User: What surface of this protein-tyrosine-phosphatase from Pseudomonadota does the nanobody cover?

Target: MRVLFVCLGNICRSPTAEAVLRQRLQQAGLAERIEVDSAGTGDWHVGKAPDPRTQEAASRRGYDLSGLRGRQVSADDFSRFDLVLAMDGANLRDLQRMRPAQARGELDLYLRRYDLAVDEVPDPYYGGTEGFEQVLDLLEQASDALLIELKGRL

Starting nanobody: QVQLVESGGGLVQAGGSLRLSCAASGRTDSIVAFGWFRQAPGKEREFVAAIMVSDGRTYYADSVKGRFTISRDNAKNTVYLQMNSLKPEDTAVYYCAALARTVDDDGYDKLKSYWGQGTQVTVSS

Predicted structure:
């Protein structure tokens, strides 16, 4: 079982989603059975570490993003990953354009799939420190629901 | 595909201002975002500012927020970087960048970056 989180740059929202789910998988004893990764639709930040503000906020909750590096999504990802989860509607539309017709993996909008109160992970750029905490709150809630789905699919 | 040409670089005293321009040509209807990056000698290229084509949202690196403004002329496919309150630390080659929809060698859609050749900005103390 393989899960891929996708945003535009792969330095804020999607690496955070990866780290949050990875921690849940480790705590559940599932880290060897379920692979999680993240990628960006764009290529501006390939090879770069996550945004320092994102790393600081995540670190306060015990998530270590420091080893993650940005990468661009490829067509192969849609077959390699069973579930591809977009952070917002623009990410989803770009992924739909990139997805090969023969791809086997599911593609969906992360927060909407799990019926959270908002459909999109907000861009934390405009929210100051509170925006980064809001992103973490949403990703933690969605990750708890996703973990339930993944357990049922094992 | 997409070509980008920067202009407006030069020498300026600390505290001064410069305005950079970037003209885009080619398949400009495929562009989803414009950005500015910079590279000082011996350093990696770093993000400066971006503007989204669809809704005009702007993004800035912390080091330039409040001093630099990115803007776009929709009719001309031209992007600007207004640089105010310049500091010696702003000395770098400034690159215009675009993210555009394209098709890879295997025939799949993707977003690809395109880069200008850069313009030198030098801020003297």
């Amino acid at each position: 079982m393989r899960v891929l989180f996708v945003c535009l740059g792969n330095i804020c929202r999607s690496p955070t989603a990866e780290a949050v789910l990875r921690q849940r998988l480790q705590q559940a004893g599932l880290a060897e059975r379920i692979e999680v990764d993240s990628a960006g639709t764009g290529d501006w930040h390939v090879g770069k570490a996550p945004d320092p503000r994102t790393q600081e906020a995540a670190s306060r909750r015990g998530y270590d993003l420091s080893g993650l590096r940005g990468r661009q999504v490829s067509a192969d990802d849609f077959s390699r990953f069973d579930l591809v989860l977009a952070m917002d509607g623009a990410n989803l539309r770009d992924l739909q354009r990139m997805r090969p017709a023969q791809a086997r993996g599911e593609l969906d909008l992360y927060l909407r799939r799990y019926d959270l109160a908002v459909d999109e992970v907000p861009d934390p750029y405009y929210g100051g420190t509170e925006g980064f905490e809001q992103v973490l709150d949403l990703l933690e809630q969605a990750s708890d629901a996703l973990l339930i789905e993944l357990k049922g699919r094992l | 595909q997409v070509q980008l040409v920067e202009s407006g670089g030069g020498l300026v005293q600390a505290g001064g201002s410069l305005r950079l321009s970037c003209a885009a040509s080619g398949r400009t209807d495929s562009i989803v975002a414009f950005g500015w990056f910079r590279q000082a000698p011996g350093k990696e290229r770093e993000f400066v500012a971006a503007i989204m084509v669809s809704d005009g949202r702007t993004y800035y690196a912390d080091s330039v927020k409040g001093r630099f403004t990115i803007s776009r002329d929709n009719a001309k496919n031209t992007v600007y970087l207004q640089m105010n309150s310049l500091k010696p630390e702003d000395t770098a080659v400034y690159y215009c960048a675009a993210l555009a929809r394209t098709v890879d060698d295997d025939g799949y859609d993707k977003l690809k970056s395109y880069w200008g050749q850069g313009t030198q900005v030098t801020v003297s103390s």

Expert: It covers a patch of loops and helices. The target's Trp44 lies against the binder's Phe37, Ala50, Ala97 and Leu99. On one side, CDR2 and nearby framework meet the target's Leu8, Asp123, Tyr125 and Tyr126. On the other, CDR3 reaches the target's helical Asp94, Arg97 and Met98. Numbering is sequential along each chain, with no antibody scheme. All structures and outcomes here are computed predictions, untested by experiment.

User: What does the binder edit Tyr108Gly do?

Expert: It ranks lower than the start. Tyr108, in CDR3, packs against the target's Ala75 and Pro100, and with glycine the complex has no reliable pose. Removing the side chain probably costs that packing and loosens the loop.

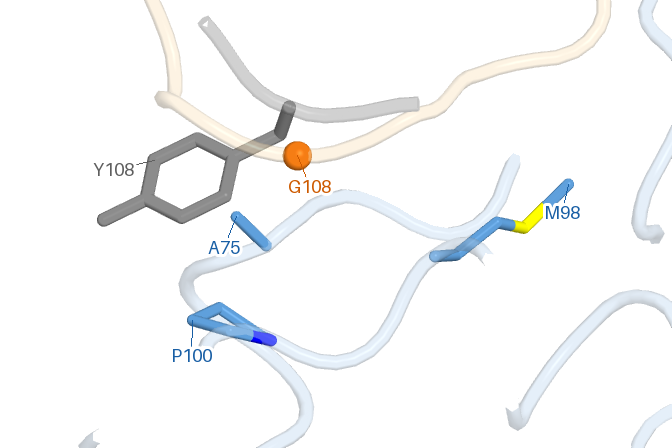
Tyr108Gly beside the target's Ala75, Met98 and Pro100, with the old side chain gray, the new one orange and target residues blue. Only one of the repeated predictions is pictured each time, with dashes for its possible hydrogen bonds; the text follows the consensus of the predictions, so the two can differ.

User: And Ala50Val, in CDR2?

Expert: The modelled interaction gets much weaker. Ala50 sits against the target's Trp44, and the variant cannot be placed with confidence. Valine's two extra methyl groups may crowd the tryptophan ring.

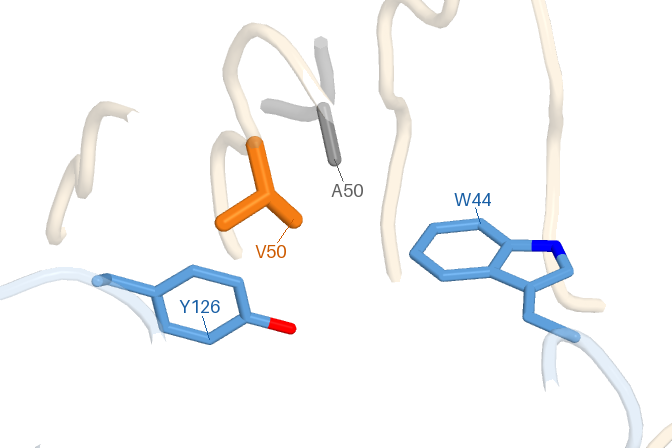
Ala50Val with the target's Trp44 and Tyr126.

User: How does Lys112Tyr fare?

Expert: It ranks far lower. This CDR3 lysine only grazes the target's Asp43, and the variant has no dependable pose. So faint a contact does not explain the drop, though charge or loop shape could matter.

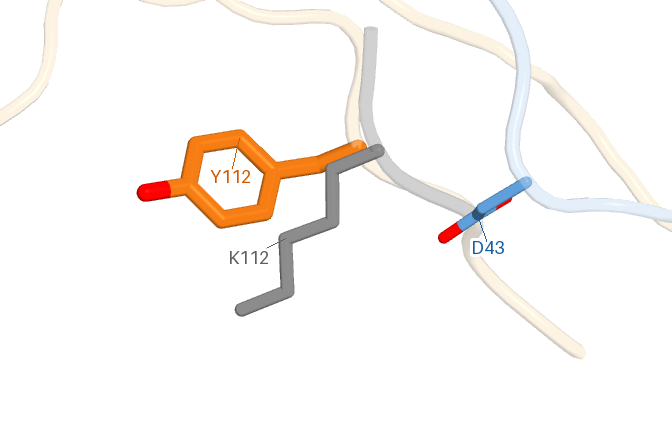
Lys112Tyr near the target's Asp43.

User: What about Thr102Val + Tyr108Asn + Asp109Glu, all in CDR3?

Expert: Together they are expected to enhance affinity, and this variant becomes the running best. Glu109 keeps aspartate's packing on the target's Arg97 and adds a salt bridge, plausibly through its longer reach. Asn108 still touches the target's Ala75 but gives up Pro100, while position 102 makes no lasting contact either way. The bridge is an appealing explanation, but no edit is isolated.

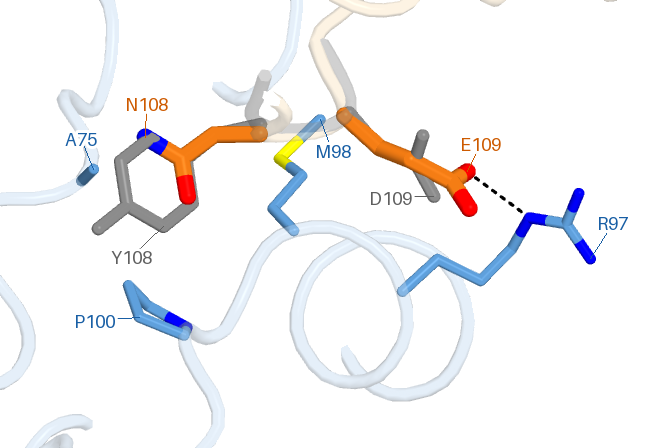
Tyr108Asn and Asp109Glu with the target's Ala75, Arg97, Met98 and Pro100.

User: With those carried forward, what does Leu99Phe do?

Expert: Predicted affinity falls sharply. Leu99, in CDR3, fits against the target's Gly42 and Trp44, whereas the phenylalanine variant finds no convincing pose. A rigid ring is probably too bulky there.

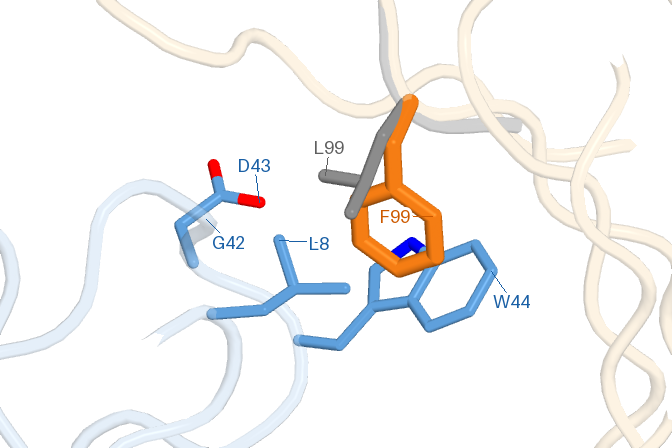
Leu99Phe laid onto the earlier design's pose, with the target's Leu8, Gly42, Asp43 and Trp44.

User: And Asp29Phe + Met52Ile + Glu109Leu?

Expert: This variant ranks far below the running best, with no trustworthy pose. Beforehand, Asp29 in CDR1 has no stable contact, Met52 in CDR2 touches the target's Leu8, and Glu109 pairs with the target's Arg97. Leucine cannot form that salt bridge, which may contribute, but any of the edits could be responsible.

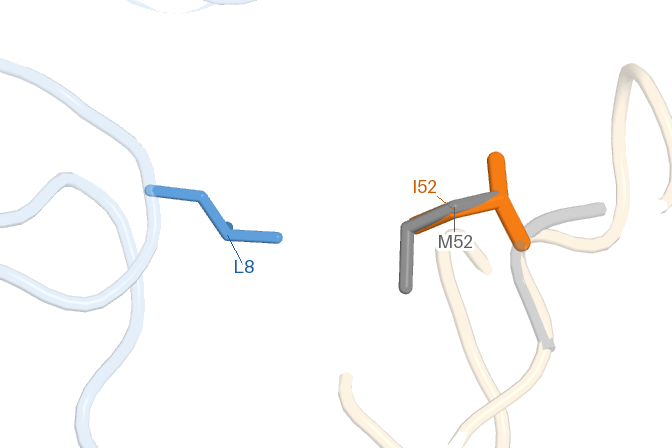
Met52Ile laid onto the earlier design's pose, near the target's Leu8.

User: What happens with Thr58Ile + Leu111Arg + Lys112Glu?

Expert: The modelled interaction weakens greatly, and the pose becomes uncertain. In the running best, Thr58 of CDR2 hydrogen-bonds to the target's Tyr126, and Leu111 of CDR3 nestles against the target's Thr41, Gly42 and Met98. Arginine may bring charge into that snug site, while Glu112 could repel the target's Asp43. Their shares cannot be separated.

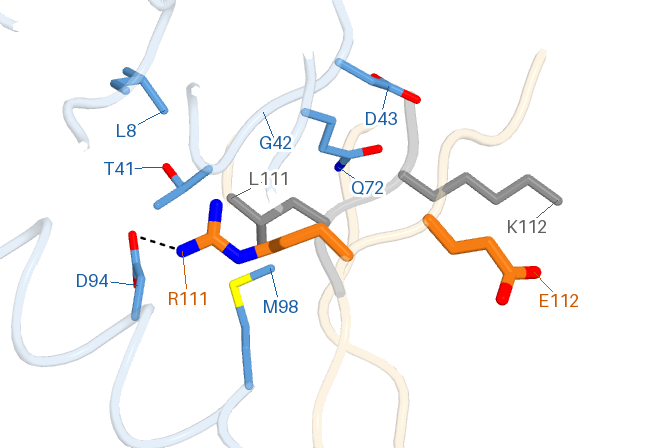
Leu111Arg and Lys112Glu with the target's Leu8, Thr41, Gly42, Asp43, Gln72, Asp94 and Met98.

User: And Leu111His alone?

Expert: It is expected to reduce affinity. Histidine keeps the backbone hydrogen bond to the target's Gln72 and the packing on Thr41 and Met98. It also touches Asp94 and hydrogen-bonds to Thr41's backbone, but loses Gly42. Leucine's nonpolar shape seems to be worth more than the added bond.

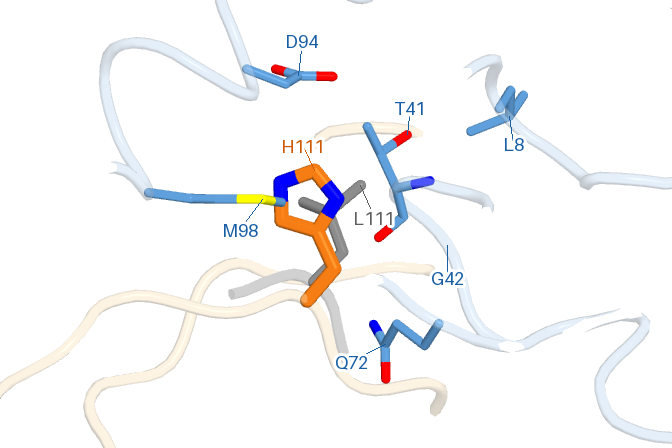
Leu111His with the target's Leu8, Thr41, Gly42, Gln72, Asp94 and Met98.

User: How about Tyr59Trp + Ala98Leu + Leu99Gly?

Expert: That ranks much lower, and no pose is well supported. The binder's Tyr59, in CDR2, normally hydrogen-bonds to the target's Asp123 and lies against Tyr125 and Tyr126, while Ala98 in CDR3 just brushes the target's Trp44. Glycine removes Leu99's packing on that tryptophan, a likely cost, although the two enlarged side chains might also interfere.

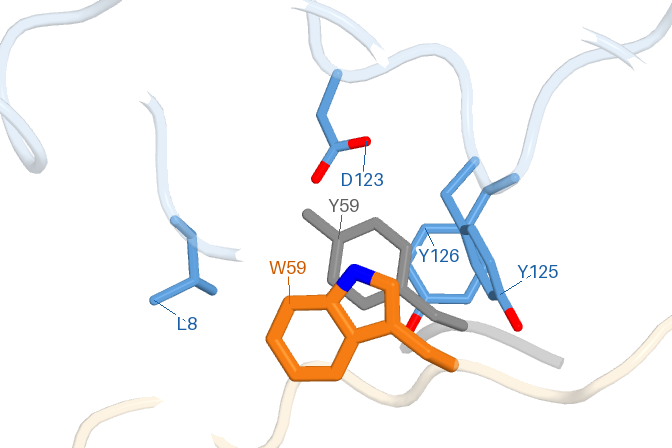
Tyr59Trp with the target's Leu8, Asp123, Tyr125 and Tyr126.

User: And Thr58Ile + Tyr59Leu + Ala98Tyr?

Expert: The modelled interaction gets weaker. Ile58 keeps the backbone hydrogen bond to the target's Tyr126 but loses threonine's other one. Leu59 preserves tyrosine's packing without its bond to the target's Asp123. Tyr98 still hardly touches Trp44, and the binder's Arg45 gains a backbone hydrogen bond to the target's Lys48. Losing both hydroxyl groups may account for the decline.

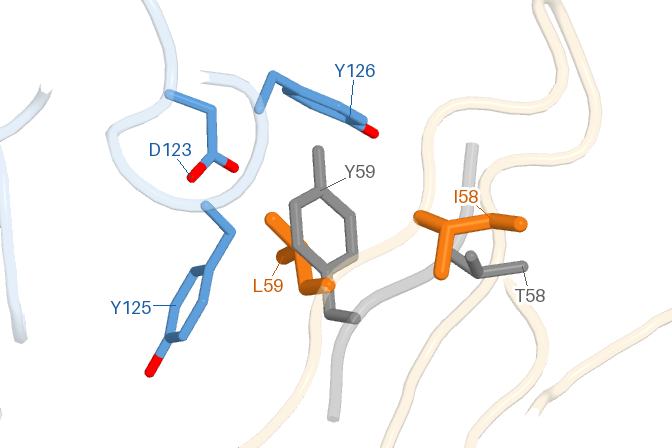
Tyr59Leu and Thr58Ile with the target's Asp123, Tyr125 and Tyr126.

User: What of Phe34Trp + Arg57Gln + Ala97Pro?

Expert: It ranks below the running best. In CDR2, Gln57 lets go of the target's Tyr126, against which arginine rests. Position 34 in CDR1 still only skims the target's Trp44, and Pro97 packs there as alanine does. The binder's Glu109 also loses its salt bridge to the target's Arg97, perhaps because proline shifts CDR3, though no single cause is established.

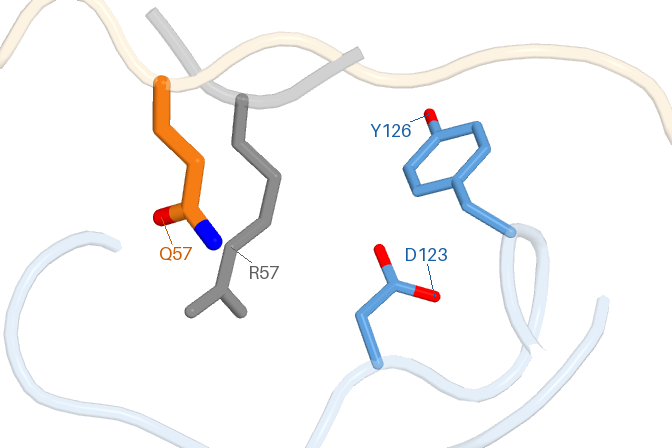
Arg57Gln with the target's Asp123 and Tyr126.

User: What does Gly35Arg do, in CDR1?

Expert: It is expected to reduce affinity greatly. Gly35 lies at the fringe of the target's Trp44, and with arginine the binder has no settled placement. There is probably no room for a long, charged side chain.

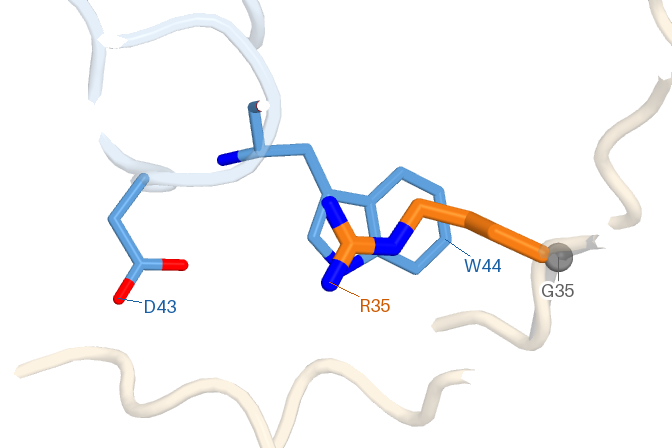
Gly35Arg laid onto the earlier design's pose, with the target's Asp43 and Trp44.

User: And Arg101Phe, in CDR3?

Expert: The modelled interaction gets much stronger, making this the running best. Arg101 packs against the target's Arg97, putting two positive charges close together. Phenylalanine removes that repulsion and spreads across the target's Asp94, Arg97 and Met98, so a flat, neutral ring appears to suit this helix. Elsewhere, the binder's Lys65 no longer sits close to the like-charged Arg53 of the target. The gain comes despite the binder losing Ala33's packing on Trp44 and Tyr59's hydrogen bond to Asp123.

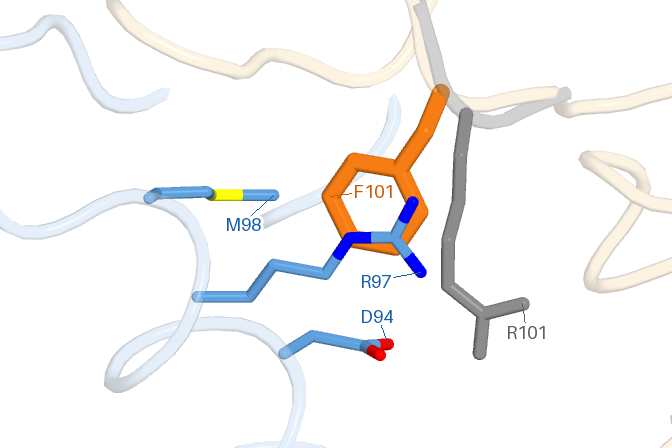
Arg101Phe with the target's Asp94, Arg97 and Met98.

User: From there, what about Phe101Leu?

Expert: It ranks far lower. Leucine reaches only the target's Arg97, dropping Asp94 and Met98, and the binder's Thr58 loses its backbone hydrogen bond to Tyr126. Since leucine is also neutral, removing the charge seems insufficient: the ring's broad surface probably matters.

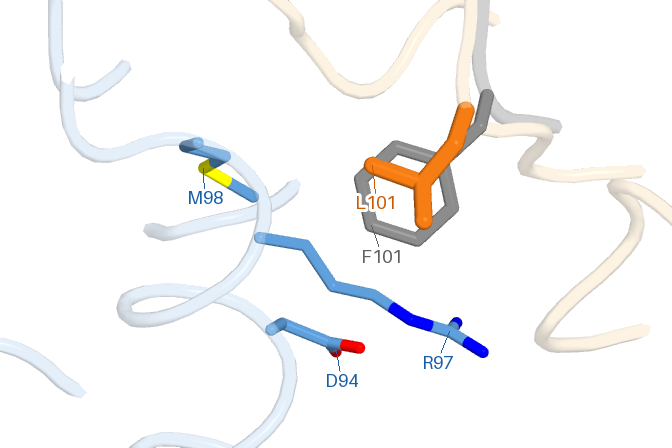
Phe101Leu with the target's Asp94, Arg97 and Met98.

User: How does Phe34Asp + Arg57Lys + Leu111Phe do?

Expert: Predicted affinity drops a long way. Asp34 remains marginal to the target's Trp44, Lys57 gains a salt bridge to the target's Glu120, and Phe111 trades the target's Gly42 for Asp94. The binder's Phe101, Asn108 and Glu109 lose their packing on Asp94, Ala75 and Arg97, respectively. CDR2 gains contacts with the target's Ala90 and Leu8, but its Asp55 nears the like-charged Glu120. The larger ring may displace CDR3, or Asp34 may unsettle the fold.

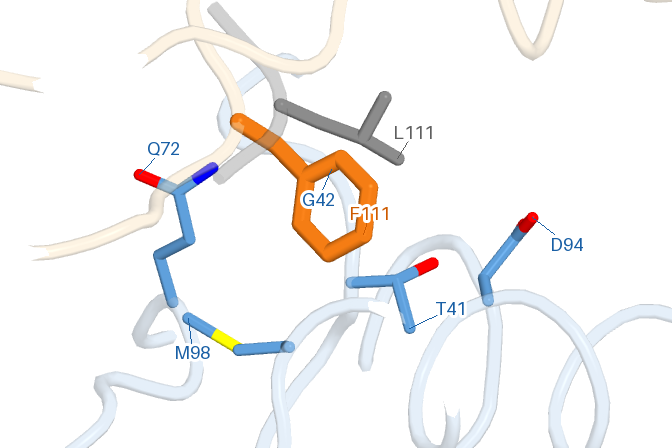
Leu111Phe with the target's Thr41, Gly42, Gln72, Asp94 and Met98.

User: And Met52Arg?

Expert: This variant ranks higher and becomes the running best. Met52 by now scarcely touches the target's Leu8, whereas arginine forms a salt bridge with the target's Asp88 and packs on Ala90. These gains apparently outweigh its closeness to the target's positive Arg13 and the loss of a backbone hydrogen bond from the binder's Ser113 to Asp43.

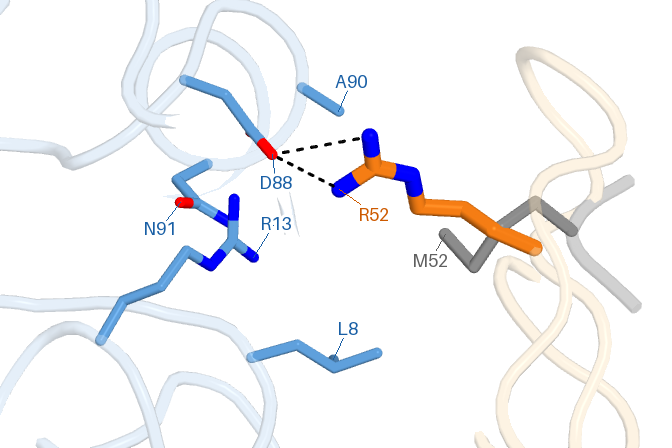
Met52Arg with the target's Leu8, Arg13, Asp88, Ala90 and Asn91.

User: Which design is best overall?

Expert: The one carrying Met52Arg + Arg101Phe + Thr102Val + Tyr108Asn + Asp109Glu. It ranks far above the start, and its interface is predicted with confidence.

Final nanobody: QVQLVESGGGLVQAGGSLRLSCAASGRTDSIVAFGWFRQAPGKEREFVAAIRVSDGRTYYADSVKGRFTISRDNAKNTVYLQMNSLKPEDTAVYYCAALAFVVDDDGNEKLKSYWGQGTQVTVSS

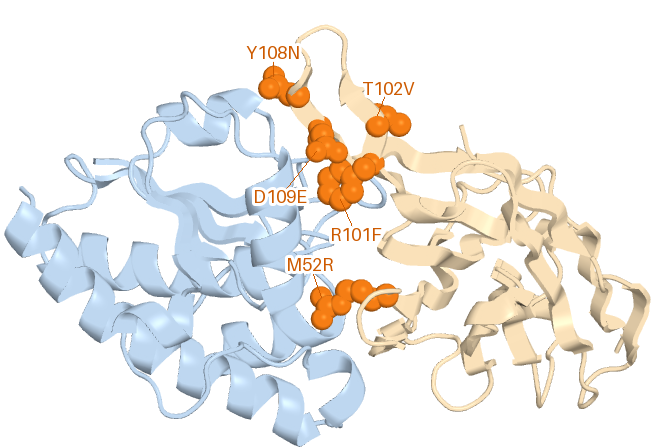
The whole final complex, with the target pale blue, the binder pale orange and side chains that differ from the start as orange spheres.

User: So what does this target want from a binder?

Expert: The predictions favor a close fit around the target's Trp44, supplied by the binder's Ala33, Phe37, Ala50, Ala97, Leu99 and Trp115. Beside it, leucine is preferred at binder position 111, against the target's Thr41 and Met98.

On the target's helix bearing Asp94, Arg97 and Met98, they favor an aromatic ring at binder position 101. Glu109 pairs with Arg97 there, though its benefit is seen only alongside other edits. In CDR2, arginine at 52 reaches the target's Asp88, and Arg57 bridges to Asp88 and Glu120 in the final model. Thr58 and Tyr59 hold the edge at the target's Tyr126 and Asp123, while the framework's Glu44 and Asp62 pair with the target's Lys48 and Arg53.

The predictions argue against extra bulk at binder positions 35, 50 and 99, glycine at 108, histidine at 111, tyrosine at 112, and arginine or leucine at 101. A new hydrogen bond or salt bridge seems to help little when the surrounding packing suffers.